# Shaping a minibinder against a Cryptosporidium Mcm6 domain

The target is the Mcm6 C-terminal winged-helix domain-containing protein from Cryptosporidium, possibly just one domain of it.

Target sequence: MRTTNINNNTEKRISWNKYIHFSINISYRLKQLESQWNQPQSDISLIEWYIGRFILTQEIDNKQKESLINDYLDILSKVITDGIIHIVDSYNDPIDNKEIRLLKSDRLFFPQVWDCCDKSI

Starting binder, 90 residues: QSKKEKKAKKFFKKLAESFKKNSLEELAEKNMDIAYIIVTMLEFELGLPLPYDFDDKEALKKAIKRVKKAAKKKGTSPRDAFLAFLKFLQ

The site includes a helical stretch of the target from W16 to Q32 and a mostly looped stretch from D106 to I121. The binder faces them with helices 1, 3 and 5 and nearby loops. Every structure and outcome here is computed, not measured. Each trial applies swaps to the best binder so far, called the parent.

## The binder's helical face

Problem: In trial 1, what does E5D is joined by two other swaps, E5->D + A8->G + Y36->N, do across helices 1 and 3?

Solution: The predicted effect is strongly negative, and no reliable pose emerges. In the parent, E5 forms a salt bridge with target R107, A8 grazes that residue, and Y36 lies against target N17 and I20, hydrogen bonding to the N17 backbone. Shorter side chains may fall short of these partners, and glycine tends to loosen helices.

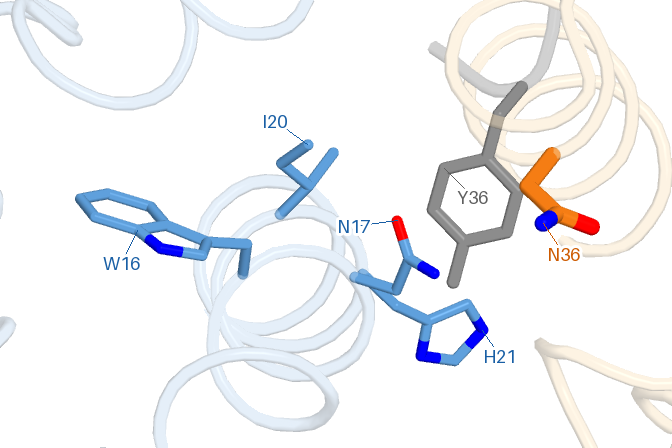
Y36->N near target W16, N17, I20 and H21, with the old side chain gray, the new one orange and target residues blue. These views use one predicted model apiece and draw its polar contacts as dashes; the text goes by what most predictions agree on, which may be fewer bonds.

Problem: How does F85->Y + F88->M, in helix 5, fare in trial 2?

Solution: It is predicted to bind much worse, with no dependable pose. Both phenylalanines rest on target Y28, and F88 also meets target K31 and Q32. Adding a hydroxyl to one ring and removing the other may disturb this aromatic cluster.

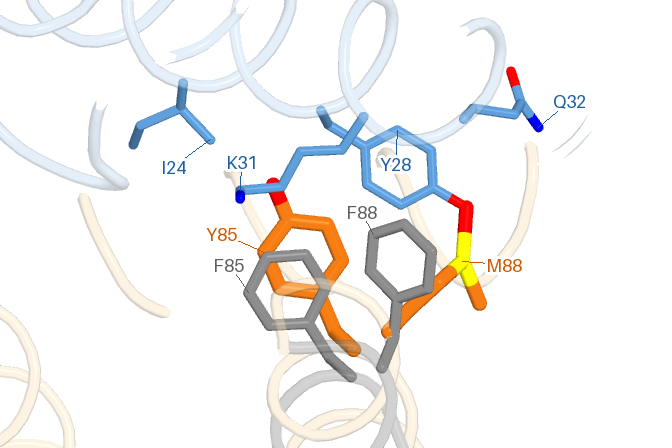
F85->Y + F88->M beside target I24, Y28, K31 and Q32.

Problem: What happens in trial 3 with K4->S + F88->M?

Solution: The variant is far inferior by the score, and its placement is uncertain. Serine cannot reproduce the salt bridge from K4 to target D106. F88->M appears in both this trial and the previous one, which casts suspicion on it without isolating it.

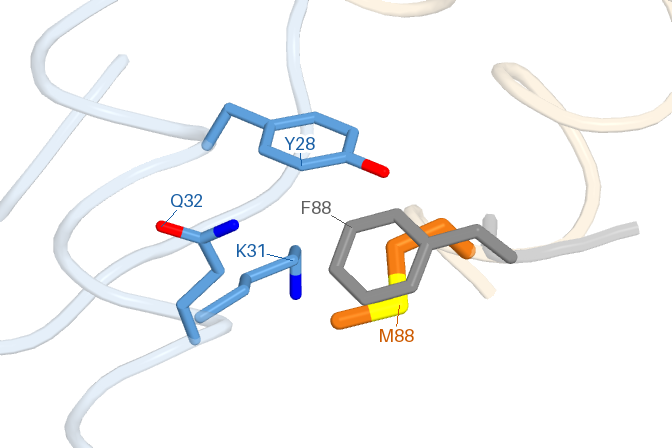
F88->M beside target Y28, K31 and Q32.

## Helix 3 and its surroundings

Problem: Trial 4 brings Q1->N + I37->V + L48->Q. What follows?

Solution: The predicted effect is about neutral, so the parent stays. Position 1 has no stable target contact either way, and position 48 gives up only a glancing touch on target R53. V37 still packs against target V113, suggesting that a smaller hydrophobic residue can serve here.

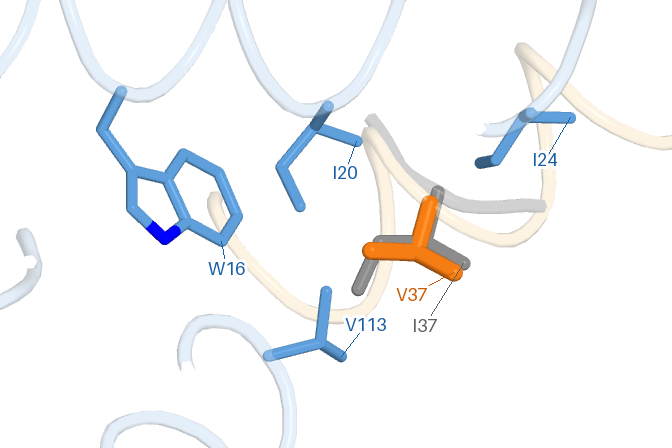
I37->V among target W16, I20, I24 and V113.

Problem: In trial 5, where does D33->K + Y52->S lead?

Solution: The pair is predicted to bind better and becomes the parent. K33 stays against target W16 but gives up the aspartate's salt bridges to target R2 and R13, so those appear dispensable. In the loop, Y52 had no lasting contact, whereas S52 touches target H21 and hydrogen bonds to target Y72. Either swap could account for the gain.

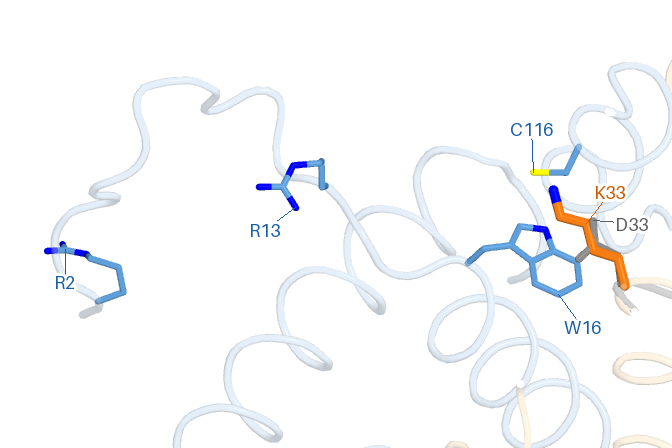
D33->K with target R2, R13, W16 and C116.

Problem: What does trial 6 make of A8->Y + F44->V + L89->M, spread over three helices?

Solution: This design is superior by the score, and all three swaps carry forward. A8 touched target L108, while the larger Y8 reaches target R107 and F109. V44 keeps target N25 and Y28 but lets go of Q32 and W49. M89 extends from target Y28 to S27 and K31 as well. Broader packing at 8 and 89 may outweigh the trimming at 44 and a lost contact between binder F11 and target F110.

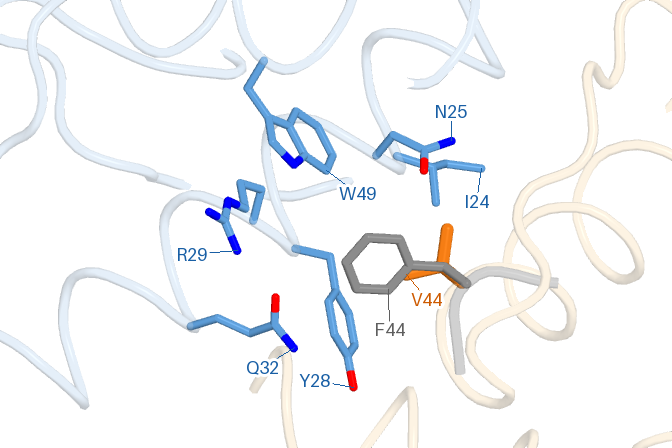
F44->V with target I24, N25, Y28, R29, Q32 and W49.

Problem: What comes of E58->K, in helix 4, in trial 7?

Solution: Predicted binding is essentially unchanged, and the swap is not kept. Neither side chain makes steady contact with the target, which probably explains why reversing the charge matters so little.

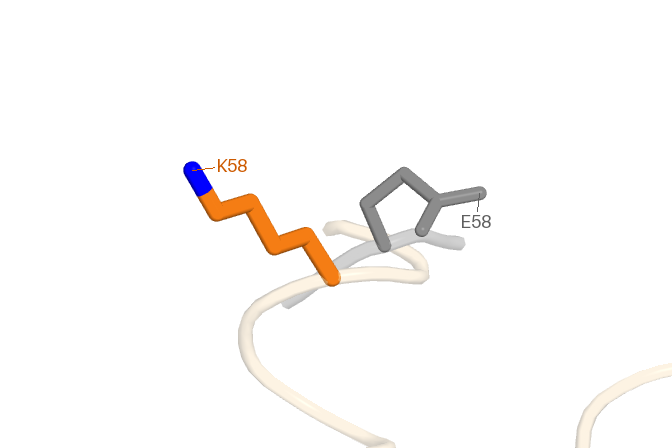
E58->K, with no target residue close enough to draw.

Problem: How does M41->R, in helix 3, play out in trial 8?

Solution: Its predicted effect is sharply negative. Arginine keeps methionine's contact with target I24, adds Y28 and hydrogen bonds to N25. Its neighbours lose out, however: binder T40 leaves target I24, and binder V44 and E45 lose their contacts with target Y28. A bulky, charged group seems to disrupt this largely hydrophobic patch despite making new contacts of its own.

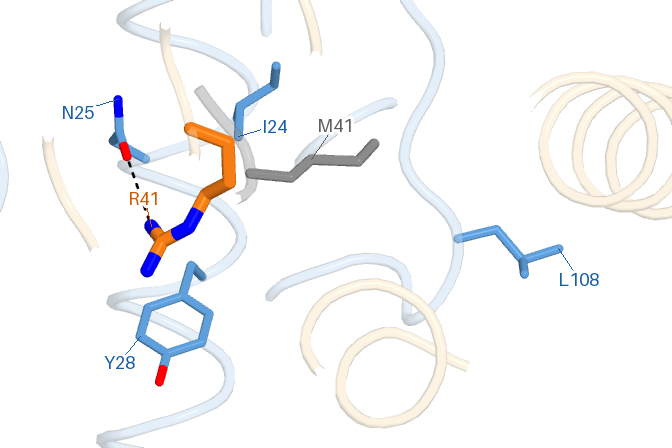
M41->R beside target I24, N25, Y28 and L108.

## The loop at position 31 and the flanking helices

Problem: In trial 9, what is the effect of N31->R in the loop before helix 3?

Solution: The predicted effect is positive, giving a new parent. Asparagine hydrogen bonded to target S120. Arginine instead forms a salt bridge with target D118, hydrogen bonds to the K119 backbone and lies along I121. Its long stem and charged tip appear well matched to this mixed surface. Binder K4 also gains contacts with target G83 and R107, while binder S52 loses target H21.

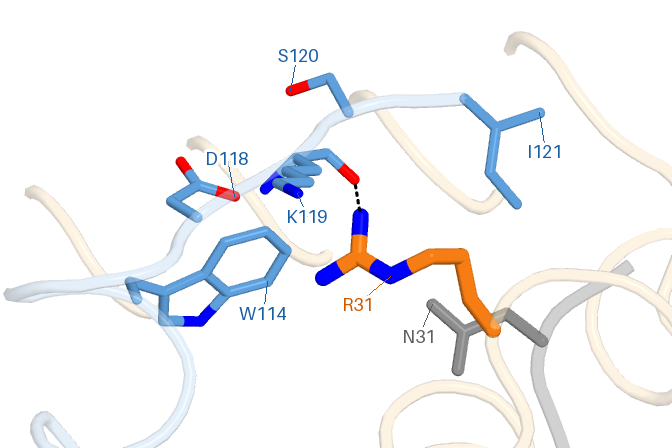
N31->R with target W114, D118, K119, S120 and I121.

Problem: How does Y8->L + N22->F compare in trial 10?

Solution: It is far inferior by the score. Y8 packs against target R107 and L108 in this parent, whereas leucine meets L108 and F109. Nearby, binder K4 loses its hold on target G83 and R107. In the loop, F22 only brushes target I121, where asparagine had packed. Both changes may contribute.

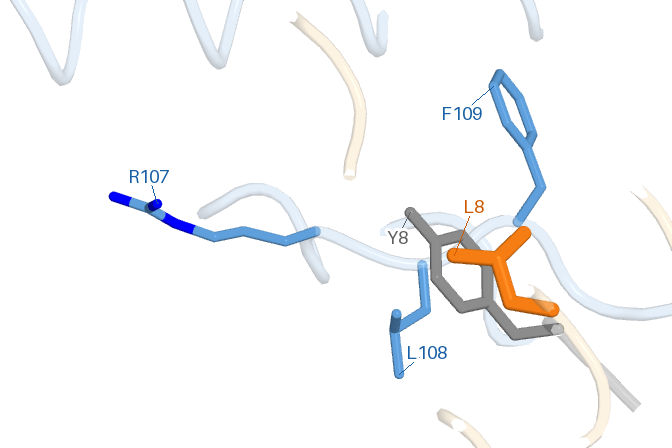
Y8->L beside target R107, L108 and F109.

Problem: Trial 11 combines I37->V + F85->R. What is the result?

Solution: The variant is predicted to bind far worse and has no trustworthy pose. I37 contacts target W16, I20 and V113, and F85 sits among target I24, Y28 and L108. Valine was tolerated in trial 4, though in an earlier parent, so placing a charge in the hydrophobic spot at 85 is the likelier cause.

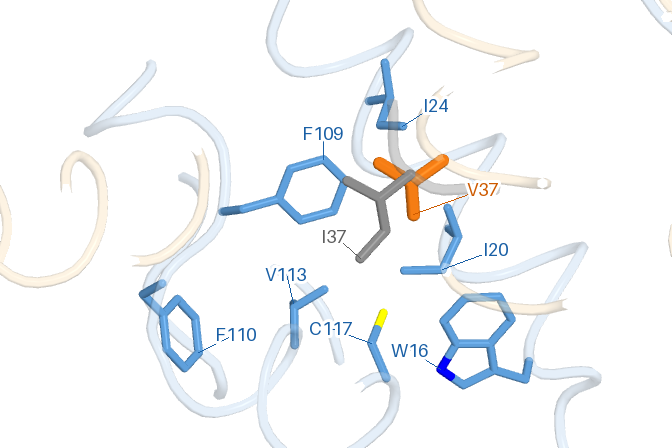
I37->V with target W16, I20, I24, F109, F110, V113 and C117.

Problem: What does R31->I do alone in trial 12?

Solution: The predicted effect is heavily negative, leaving the pose unresolved. Isoleucine can supply neither the salt bridge to target D118 nor the hydrogen bond to the K119 backbone. Since asparagine also supported a pose, this position seems to want a polar side chain.

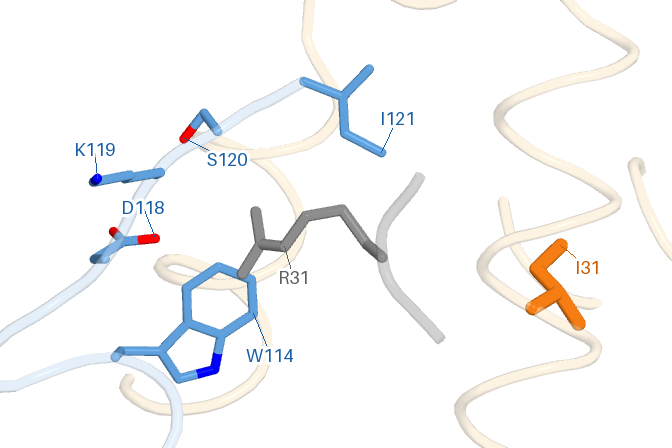
R31->I laid onto the parent's pose, near target W114, D118, K119, S120 and I121.

Problem: And what of F11->N + L15->F + R31->V in trial 13?

Solution: This set is greatly inferior by the score, with no convincing pose. F11 nestles against target F109, F110 and W114, an aromatic group that small, polar asparagine should suit poorly. L15 only skims target W114. Valine at 31 removes the polar tip, as isoleucine did, though the three effects cannot be separated.

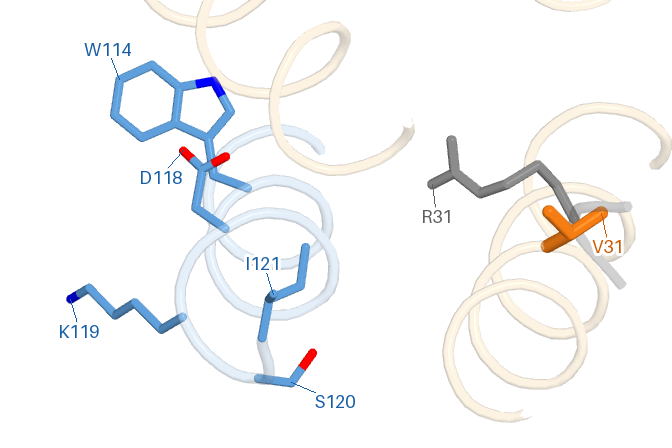
R31->V near target W114, D118, K119, S120 and I121.

## The outer helices and adjoining loops

Problem: In trial 14, how does D55->Q + L89's successor swap, M89->Q, turn out?

Solution: It is predicted to bind much worse, in a different pose. M89 packed against target S27, Y28, K31 and L108, but glutamine just grazes Y28. Position 55 loses only a faint contact with target N17. That points toward the loss of methionine's nonpolar packing, without proving it.

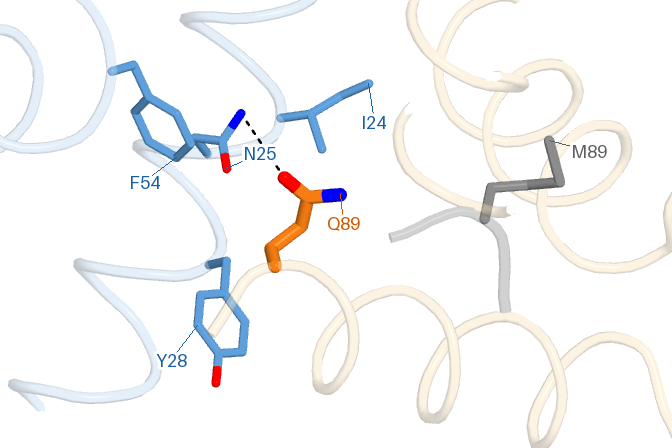
M89->Q with the parent laid onto the new pose, near target I24, N25, Y28 and F54.

Problem: What does trial 15 show for Y8->I, in helix 1?

Solution: The swap has a large negative predicted effect, and no firm pose is found. Tyrosine's flat ring lies against target R107 and L108. Branched isoleucine may fit that surface less well and is less comfortable in a helix. Alanine supported a pose in earlier parents, so shape may matter more than bulk alone.

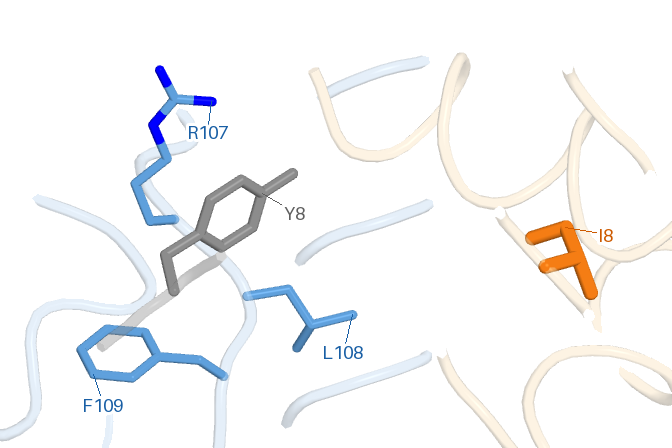
Y8->I laid onto the parent's pose, beside target R107, L108 and F109.

Problem: Where does K33->N + L48->N + F85->Y land in trial 16?

Solution: It is inferior by the score, and the pose shifts. N33 keeps target W16 and adds C116, while position 48 loses its slight contact with target R53. Y85 retains target Y28 but loses I24 and L108, perhaps because its hydroxyl fits poorly among them. Binder K4 also loses target G83 and its salt bridge to D106.

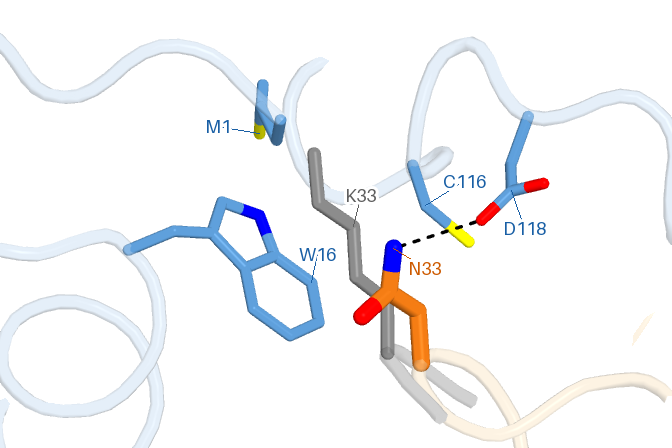
K33->N with target M1, W16, C116 and D118.

Problem: What happens to helix 1 with F12->K + K14->F in trial 17?

Solution: The binder is predicted to bind far worse and cannot be placed reliably. F12 rests on target L108, while K14 lies along target W114 and pairs with D118. The exchange preserves overall composition, but would put a charge against a leucine and remove a salt bridge.

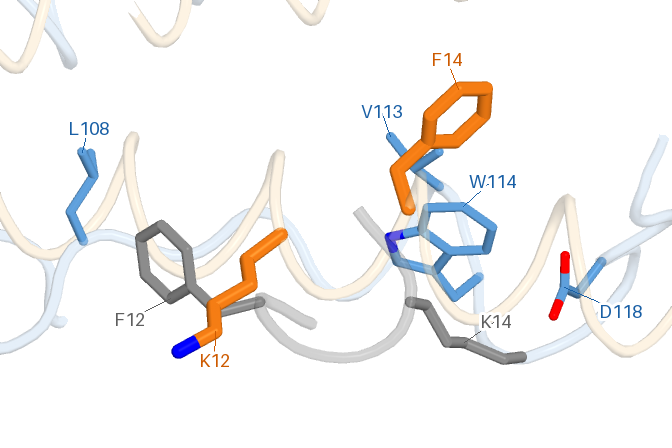
F12->K + K14->F laid onto the parent's pose, near target L108, V113, W114 and D118.

## Helix 3, the following loop and helix 1

Problem: How does I37->D + L48->F do in trial 18?

Solution: The predicted effect is severely negative, with no credible pose. Aspartate would bring a charge among target W16, I20 and V113, where isoleucine packs and burying a charge should be costly. L48 makes only marginal contact with target R53, so position 37 is the stronger suspect.

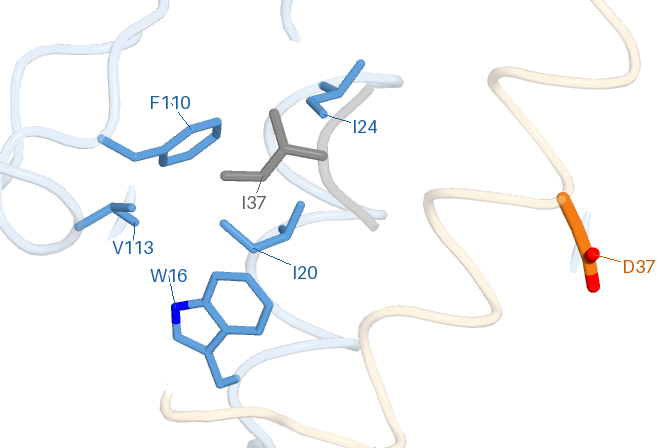
I37->D laid onto the parent's pose, among target W16, I20, I24, F110 and V113.

Problem: What does F11->L + F54->T + D55->S yield in trial 19?

Solution: It is predicted to bind worse, with a shifted pose. L11 keeps target W114 but loses F109 and F110, and binder K4 and K7 also slip off target F109. T54 preserves the backbone hydrogen bond to target N17, while S55 drops a weak touch there. Reduced aromatic packing at 11 is a plausible explanation.

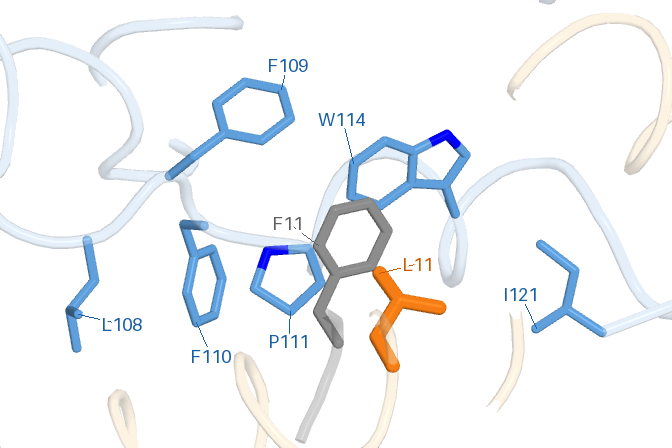
F11->L with target L108, F109, F110, P111, W114 and I121.

## What this target wants

The best design is the parent from trial 9, carrying A8->Y + N31->R + D33->K + F44->V + Y52->S + L89->M. It is predicted to bind far better than the start, with a confidently modelled interface.

Final sequence: QSKKEKKYKKFFKKLAESFKKNSLEELAEKRMKIAYIIVTMLEVELGLPLPSDFDDKEALKKAIKRVKKAAKKKGTSPRDAFLAFLKFMQ

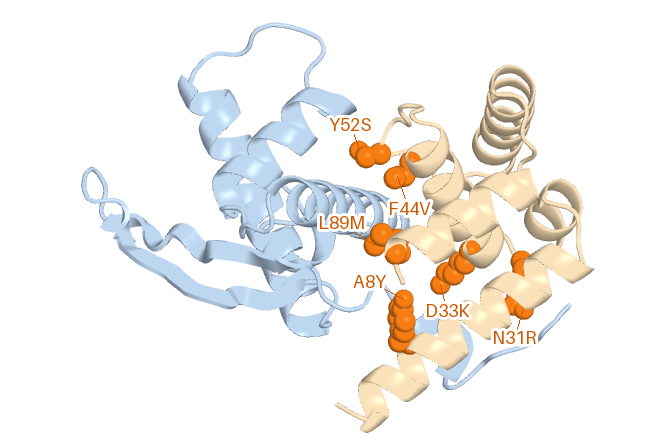
The final complex, with the target pale blue, the binder pale orange and the side chains that differ from the start as orange spheres.

The predictions favor a hydrophobic center. Binder Y8, F11 and F12 cover target R107 to F110 and W114. Binder Y36, I37 and M41 meet the target helix around W16, I20 and I24, while binder F85, F88 and M89 gather around target Y28. Single swaps support tyrosine over isoleucine at 8 and methionine over arginine at 41. Evidence for the other positions comes from combined swaps.

At the rim, the predictions favor long, positive side chains facing the target's aspartates: binder K4 at D106, and binder K14 and R31 at D118. Position 31 has the clearest support, with arginine ahead of both asparagine and isoleucine.

They disfavor charges at binder positions 12, 37, 41 and 85, polar replacements at 11 and 89, and branched hydrophobic residues at 8 and 31. Binder positions 1 and 58, which make no steady target contact, appear freer to vary.